Substitutions in a minibinder against a Listeria PadR regulator

The target is a PadR family transcriptional regulator from Listeria.

Target sequence: MSLKLVILGVLDHHKVHPYDIKRFLKHYKWDYLFQISDAKIYYAFESLEKGGFVKVSEVVENEKTPTKTIYAITETGRAQIEKELEKVFKKRCSFL

Starting binder: NSKKRKKRKAKRKLKPLTQNMVKDFRKIIRIMFPLFQPESSEEPPEEEESLERELLKAIKSFLKNFLLIMKELLKLLKALEQ

The two are predicted to dock like this:
């Protein structure tokens, strides 16, 4: 399973912070099944942002809670969904 | 070069299947993400049942296209062994 693919798929419909991805994965037990740590989730968001596939949409600050960074998908990020899916087949086949 | 032509032909067959899988993936996530957000737990049972049927249909389509892609990749691998 590609974590970047899941993140892009969620952001295609919603603006979320990385904790929402963690909760989504935990609800369906995908974090356990695919051994996805918190660090992997935050690293994936950082990688996608550096690639221009996602961007910070909003920063929410409250004195009671930690700062929340809300991400949104970019148009190049929507186009990347197909490429992330293709990586699943390339890794499986070793053809390339 | 015969191997290069075979790879190019396979790529053309795989493109529409991959695009269908992208469509199905987007639909699957669109349904699954709101379902884990129980703030709408007071929704009518029929609406939730309809979403579950739509989800299963999208998963079935996704898996069908996945199998077709794997079939094409195996055909290509077999052709390259010759």
């Amino acid at each position: 399973m590609s974590l970047k693919l899941v993140i892009l798929g969620v952001l295609d419909h919603h603006k979320v912070h990385p904790y929402d991805i963690k909760r989504f994965l935990k609800h369906y037990k995908w974090d356990y099944l695919f051994q996805i740590s918190d660090a992997k989730i935050y690293y994936a968001f950082e990688s996608l942002e550096k690639g221009g596939f996602v961007k910070v949409s909003e920063v929410v600050e409250n004195e009671k809670t930690p700062t929340k960074t809300i991400y949104a998908i970019t148009e190049t990020g929507r186009a990347q969904i197909e490429k992330e899916l293709e990586k699943v087949f390339k890794k499986r086949c070793s053809f390339l | 070069n015969s191997k290069k032509r075979k790879k190019r032909k396979a790529k053309r067959k795989l493109k529409p299947l991959t695009q269908n899988m992208v469509k199905d993936f987007r639909k699957i996530i669109r349904i699954m993400f709101p379902l884990f957000q129980p703030e709408s737990s007071e929704e009518p049972p029929e609406e939730e049942e309809s979403l579950e049927r739509e989800l299963l249909k999208a998963i079935k389509s996704f898996l069908k296209n996945f199998l077709l892609i794997m079939k094409e990749l195996l055909k290509l691998l077999k052709a390259l062994e010759q």

All the structures and effects described here come from computation, and none has been measured at the bench.

Our first trial is F25M+I69L, and the predicted effect is strongly negative. In the parent sequence, meaning the best design so far, binder F25 rests against target L5, G9 and I81, while binder I69 touches target F89. The variant cannot be placed reliably on the target. Glycine leaves room for a broad ring, which flexible methionine may fill poorly, though I69L could share the blame.

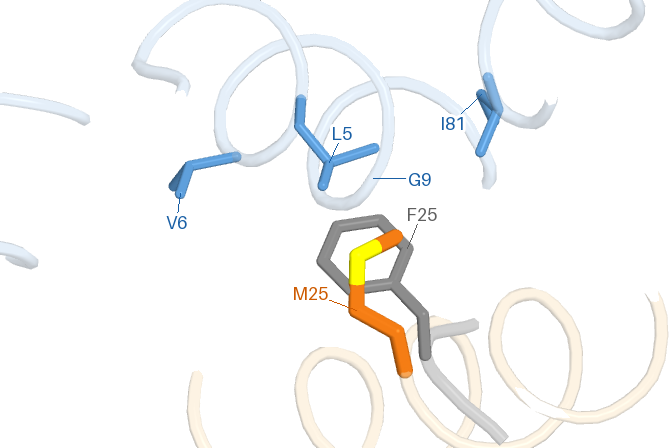
Binder F25M near target L5, V6, G9 and I81, with the old side chain gray, the new one orange and target residues blue. The close-ups each come from a single predicted structure, whose polar contacts are dashed; the discussion ignores those that don't recur across predictions.

Next comes K7E+F62Y, with a neutral predicted effect. Binder position 7 lies against target F95 with either charge, suggesting that the carbon stem makes the contact. Tyrosine at binder position 62 settles onto target L85, which phenylalanine only grazes, but brings no evident benefit. The parent sequence stays.

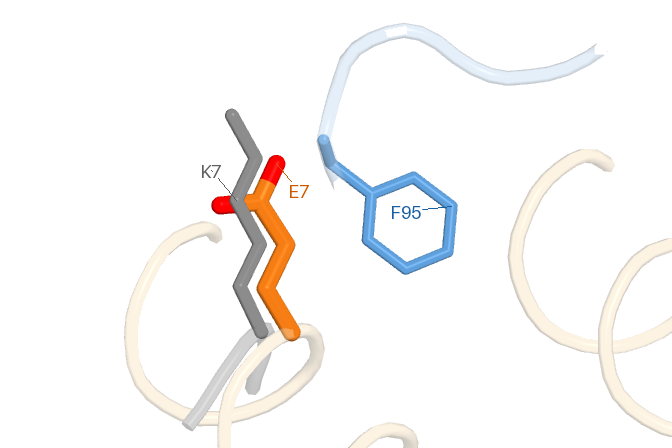
Binder K7E beside target F95.

For Q19L+L35F, the predicted effect is strongly negative. Both original residues are peripheral, with binder Q19 just brushing target E82 and binder L35 just brushing target Y28, yet the variant has no dependable binding pose. Such slight contacts do not explain so large a loss, and we discard the pair.

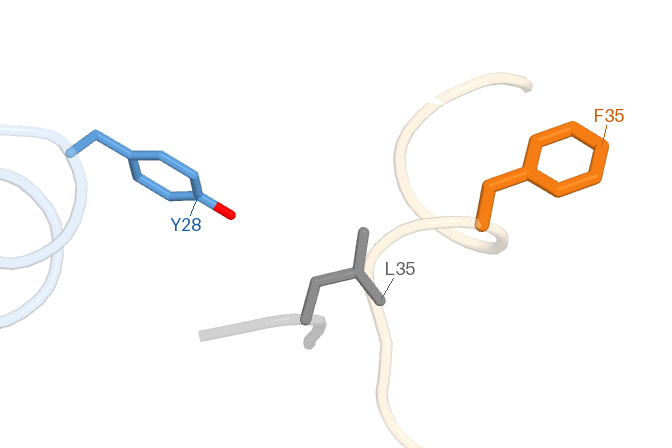
Binder L35F near target Y28, with the variant overlaid on the parent's pose.

Trial 4, V22N+F33S, has a negative predicted effect. Binder F33 covers target V10, H14, V16 and F24, whereas serine offers only a hydrogen bond to H14, probably a poor exchange on this largely nonpolar patch. Binder N22 keeps the contact with target E82 and adds L85. However, binder R26 loses its hydrogen bond to the backbone of target R78 and sits near that residue's positive charge, so either substitution could be costly.

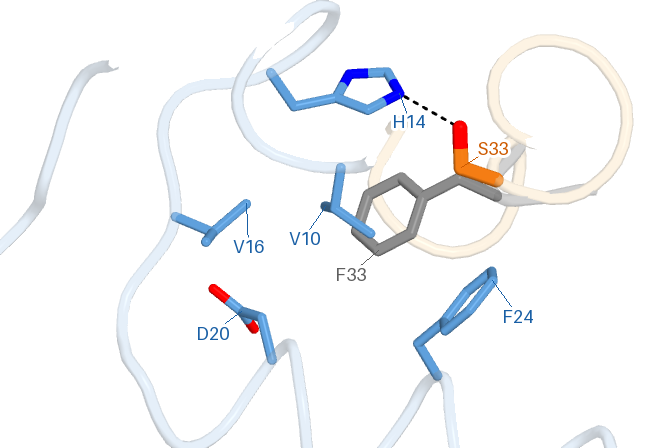
Binder F33S among target V10, H14, V16, D20 and F24.

The predicted effect of F25L+F36I is negative too. Binder I36 retains the contacts that phenylalanine makes with target R23, F24, H27 and Y28. Binder L25, though, keeps target L5 while losing G9 and I81. That makes position 25 the likelier culprit, since leucine seems too small to span the site, although the ring at 36 may also matter.

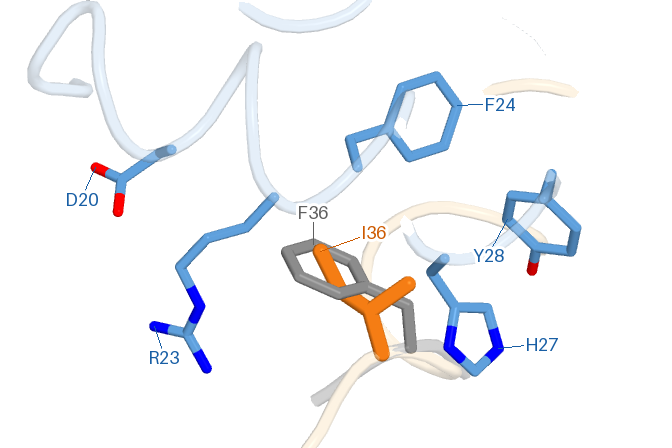
Binder F36I beside target D20, R23, F24, H27 and Y28.

With K15N+L35M, the predicted effect is neutral. Asparagine gives up the salt bridge from binder K15 to target E82, and binder M35, like leucine, hardly reaches target Y28. Elsewhere, binder F62 and M70 pick up target L85 and C93, respectively. Either the salt bridge is worth little or these contacts offset its loss. We are still on the starting sequence.

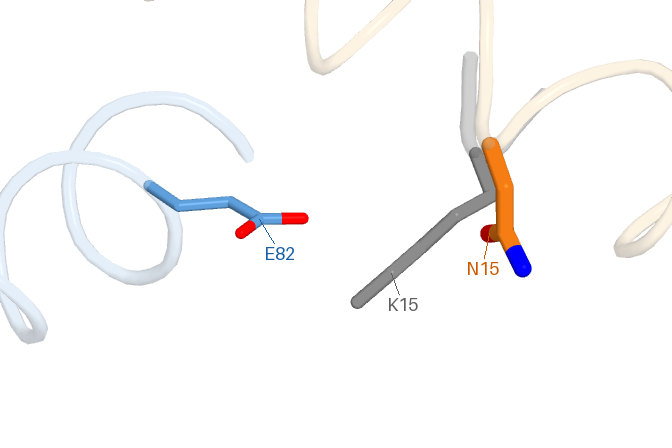
Binder K15N near target E82.

Trial 7 brings R30L+L73Y, and again the predicted effect is neutral. Leucine at binder position 30 leans on target H13 as arginine does, so a charge appears unnecessary there. Binder Y73 touches target C93 in place of F89, and binder M70 also leaves F89. The larger ring seems to rearrange the packing without improving it, and neither substitution is kept.

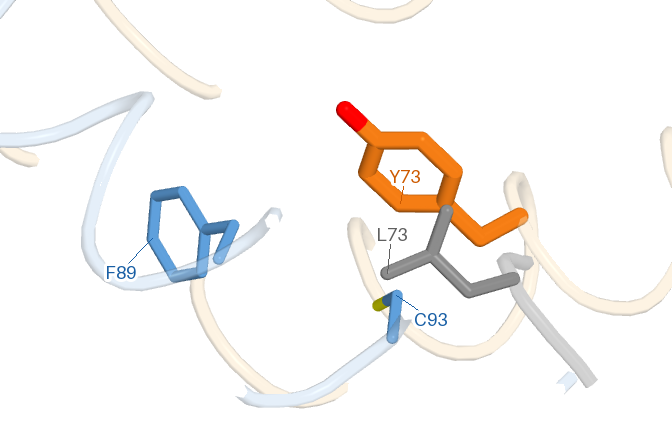
Binder L73Y near target F89 and C93.

K15R+F25P has a strongly negative predicted effect. No credible pose emerges. Arginine preserves the charge that binder K15 presents to target E82, so suspicion falls on proline. It removes the ring lying over target L5, G9 and I81 and, lacking a backbone amide hydrogen, may also distort the binder's first helix.

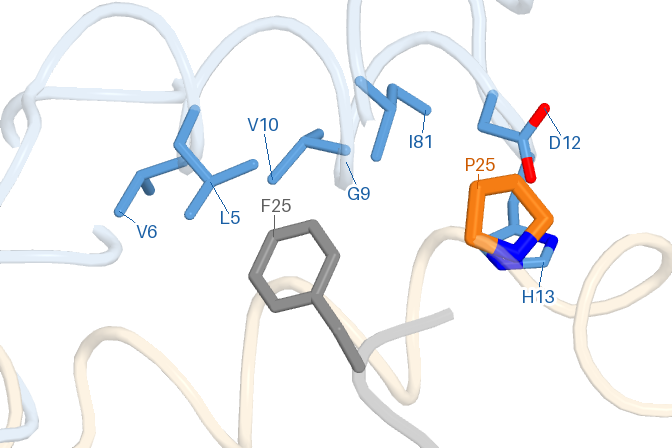
Binder F25P overlaid on the parent's pose, near target L5, V6, G9, V10, D12, H13 and I81.

Now take T18M+V22I, whose predicted effect is neutral. Binder T18 touches target E82, while the longer methionine reaches L85, E86 and F89 instead. Binder I22 stays on target E82, and binder Q19 gains a hydrogen bond to it. The contacts look richer, but that does not translate into a better design, and the parent sequence stands.

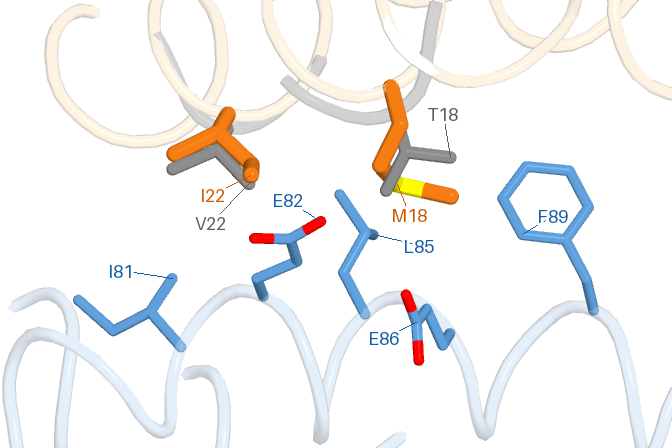
Binder T18M+V22I along target I81, E82, L85, E86 and F89.

In trial 10, F25L+L35H, the predicted effect is strongly negative. The binder no longer finds a convincing position on the target. We have already seen leucine at binder position 25 fall short of target G9 and I81, but that variant still holds a pose. Histidine at binder position 35, beside target Y28, may therefore add a cost of its own.

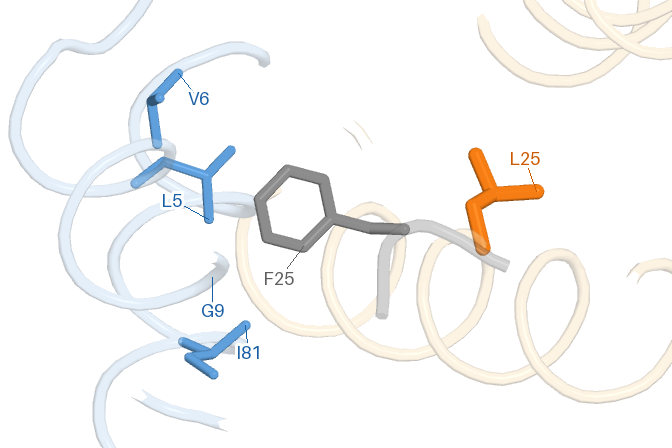
Binder F25L overlaid on the parent's pose, near target L5, V6, G9 and I81.

For V22S+R26E, the predicted effect is also strongly negative. In the parent sequence, binder R26 forms a salt bridge with target D12, a backbone hydrogen bond to H13 and a hydrogen bond to the backbone of R78. Glutamate would face D12 with a like charge, and serine would weaken the packing of binder position 22 on target E82. Both plausibly contribute to the lack of a trustworthy pose.

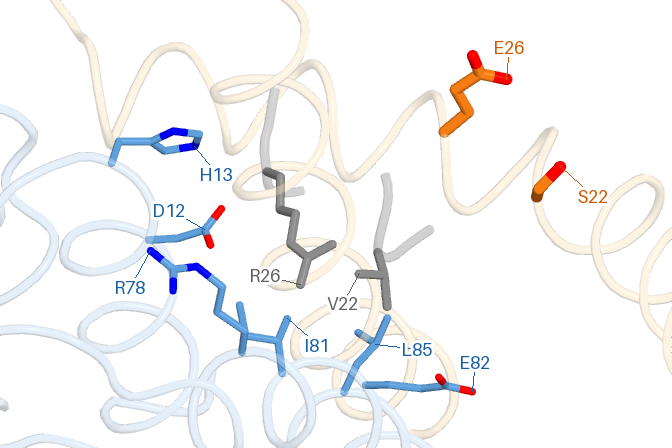
Binder V22S+R26E overlaid on the parent's pose, near target D12, H13, R78, I81, E82 and L85.

Trial 12 is L14I+T18M, and the predicted effect is positive. Binder position 14 has no persistent target contact before or after. Binder M18 now keeps target E82 while also extending over L85, E86 and F89, and binder F62 and L73 gain target L85 and L96, respectively. Methionine's reach is an appealing explanation, but it brings no gain alongside V22I, so the credit belongs to the pair. This becomes the parent sequence.

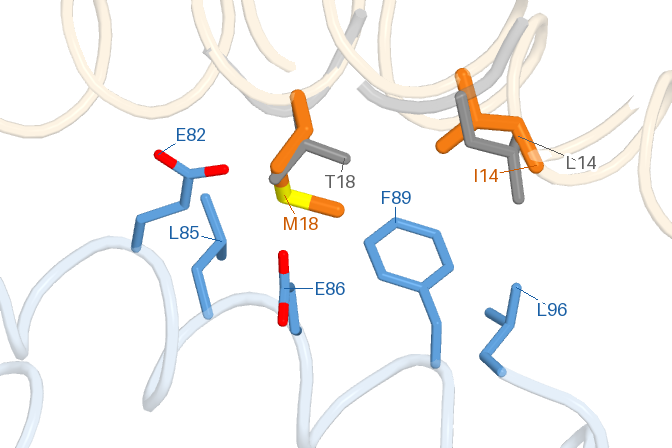
Binder L14I+T18M with target E82, L85, E86, F89 and L96.

From there, L35V+L73N has a positive predicted effect. Binder V35 remains at the fringe of target Y28. Binder L73 lies against target F89, C93, F95 and L96, whereas asparagine keeps C93 and F95 and hydrogen-bonds to the backbone of R92 and S94. A small amide may suit this end of the target because the backbone there offers free polar groups. Binder K11 and I14 also come to rest on target F95, and we carry both substitutions forward.

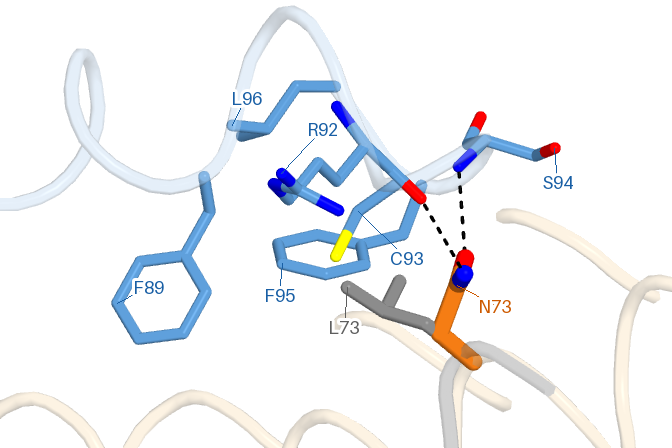
Binder L73N beside target F89, R92, C93, S94, F95 and L96.

The predicted effect of I29L+V35I is negative. Binder I29 fits against target G9, V10, H13 and F24, while leucine keeps G9 and F24 but trades V10 and H13 for V6. Binder I35 is still marginal to target Y28. Leucine and isoleucine are the same size, so the likely issue is where the side chain branches. We keep the parent sequence.

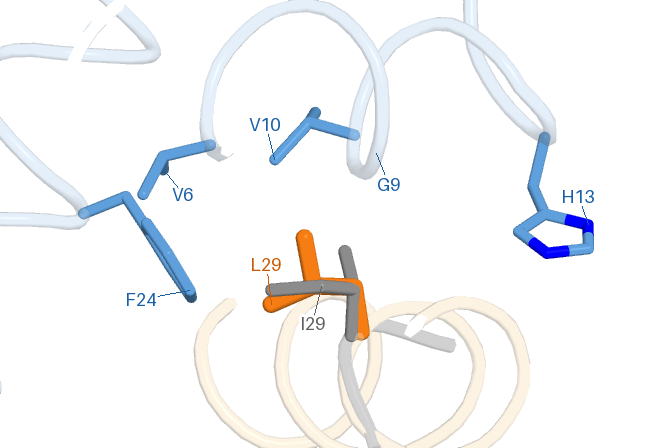
Binder I29L among target V6, G9, V10, H13 and F24.

Trial 15, P34D+L77E, has a positive predicted effect. Binder P34 and L77 only skim target H14 and S94, respectively, and their acidic replacements form hydrogen bonds to those same residues. Binder Q37 also gains a hydrogen bond to target R23, although binder I29 loses target H13 and F24. Matching polar partners at the edges probably helps, and removing proline may steady the helix. Both substitutions enter the parent sequence.

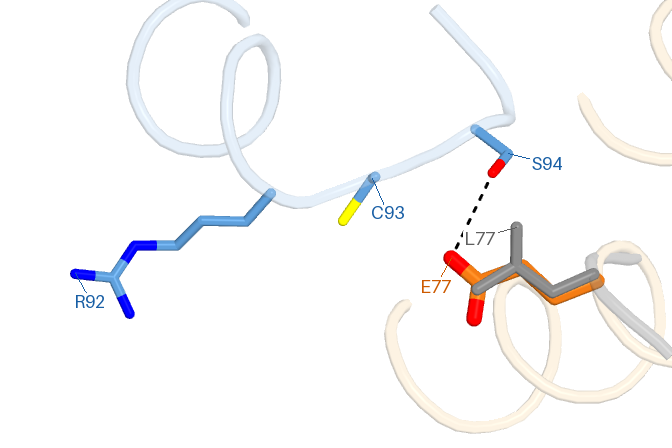
Binder L77E near target R92, C93 and S94.

With K9R+V22I, the predicted effect is neutral. Binder position 9 makes no lasting target contact either way, and binder I22 touches target E82 as valine does. Binder Q19 again gains a hydrogen bond to E82, but binder K15 loses its salt bridge and binder M18 loses target E82 and F95. These changes may simply cancel, and the pair is not adopted.

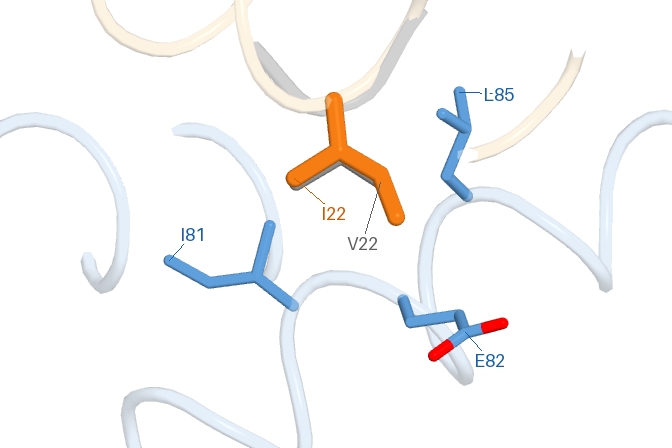
Binder V22I beside target I81, E82 and L85.

The best design overall is therefore the one from trial 15, carrying L14I+T18M+P34D+L35V+L73N+L77E. It is predicted to be far better than the start, with a confidently modelled interface.

Final binder: NSKKRKKRKAKRKIKPLMQNMVKDFRKIIRIMFDVFQPESSEEPPEEEESLERELLKAIKSFLKNFLLIMKENLKLEKALEQ

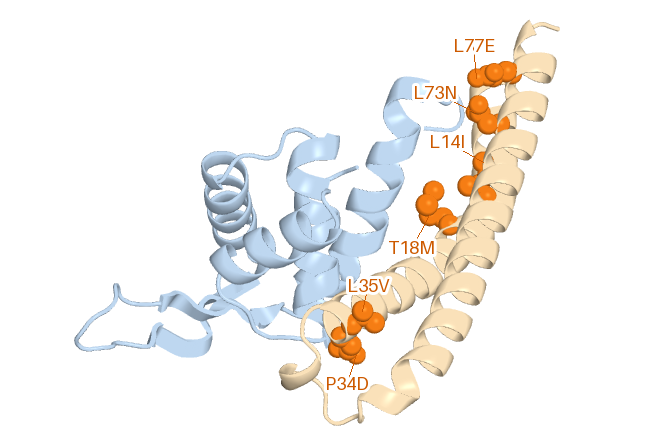
The final complex, with the target pale blue, the binder pale orange and the side chains that differ from the start shown as orange spheres.

So what does this target want? Bearing in mind that every substitution was tested with a partner, the predictions favor a hydrophobic core on the binder's first helix: F25 over target L5, G9 and I81, branched I29 against target G9 and V10, and F33 on target V10, H14 and F24. Binder M32 and F36 extend this surface around target F24, and binder R26 supplies a positive charge for target D12. Target L85 and F89 take nonpolar side chains, including binder M18 and M21, with F66, I69 and M70 from the second helix gathered on F89.

At the edges, the predictions favor hydrogen-bonding side chains: binder D34 for target H14, and binder N73 and E77 for the target loop around S94. Binder positions 7, 15 and 30 appear more forgiving. The changes to avoid are replacing the ring at binder position 25, reversing the charge at 26, using leucine at 29 or serine at 33 and, more tentatively, placing a ring at 35 or a small polar residue at 22.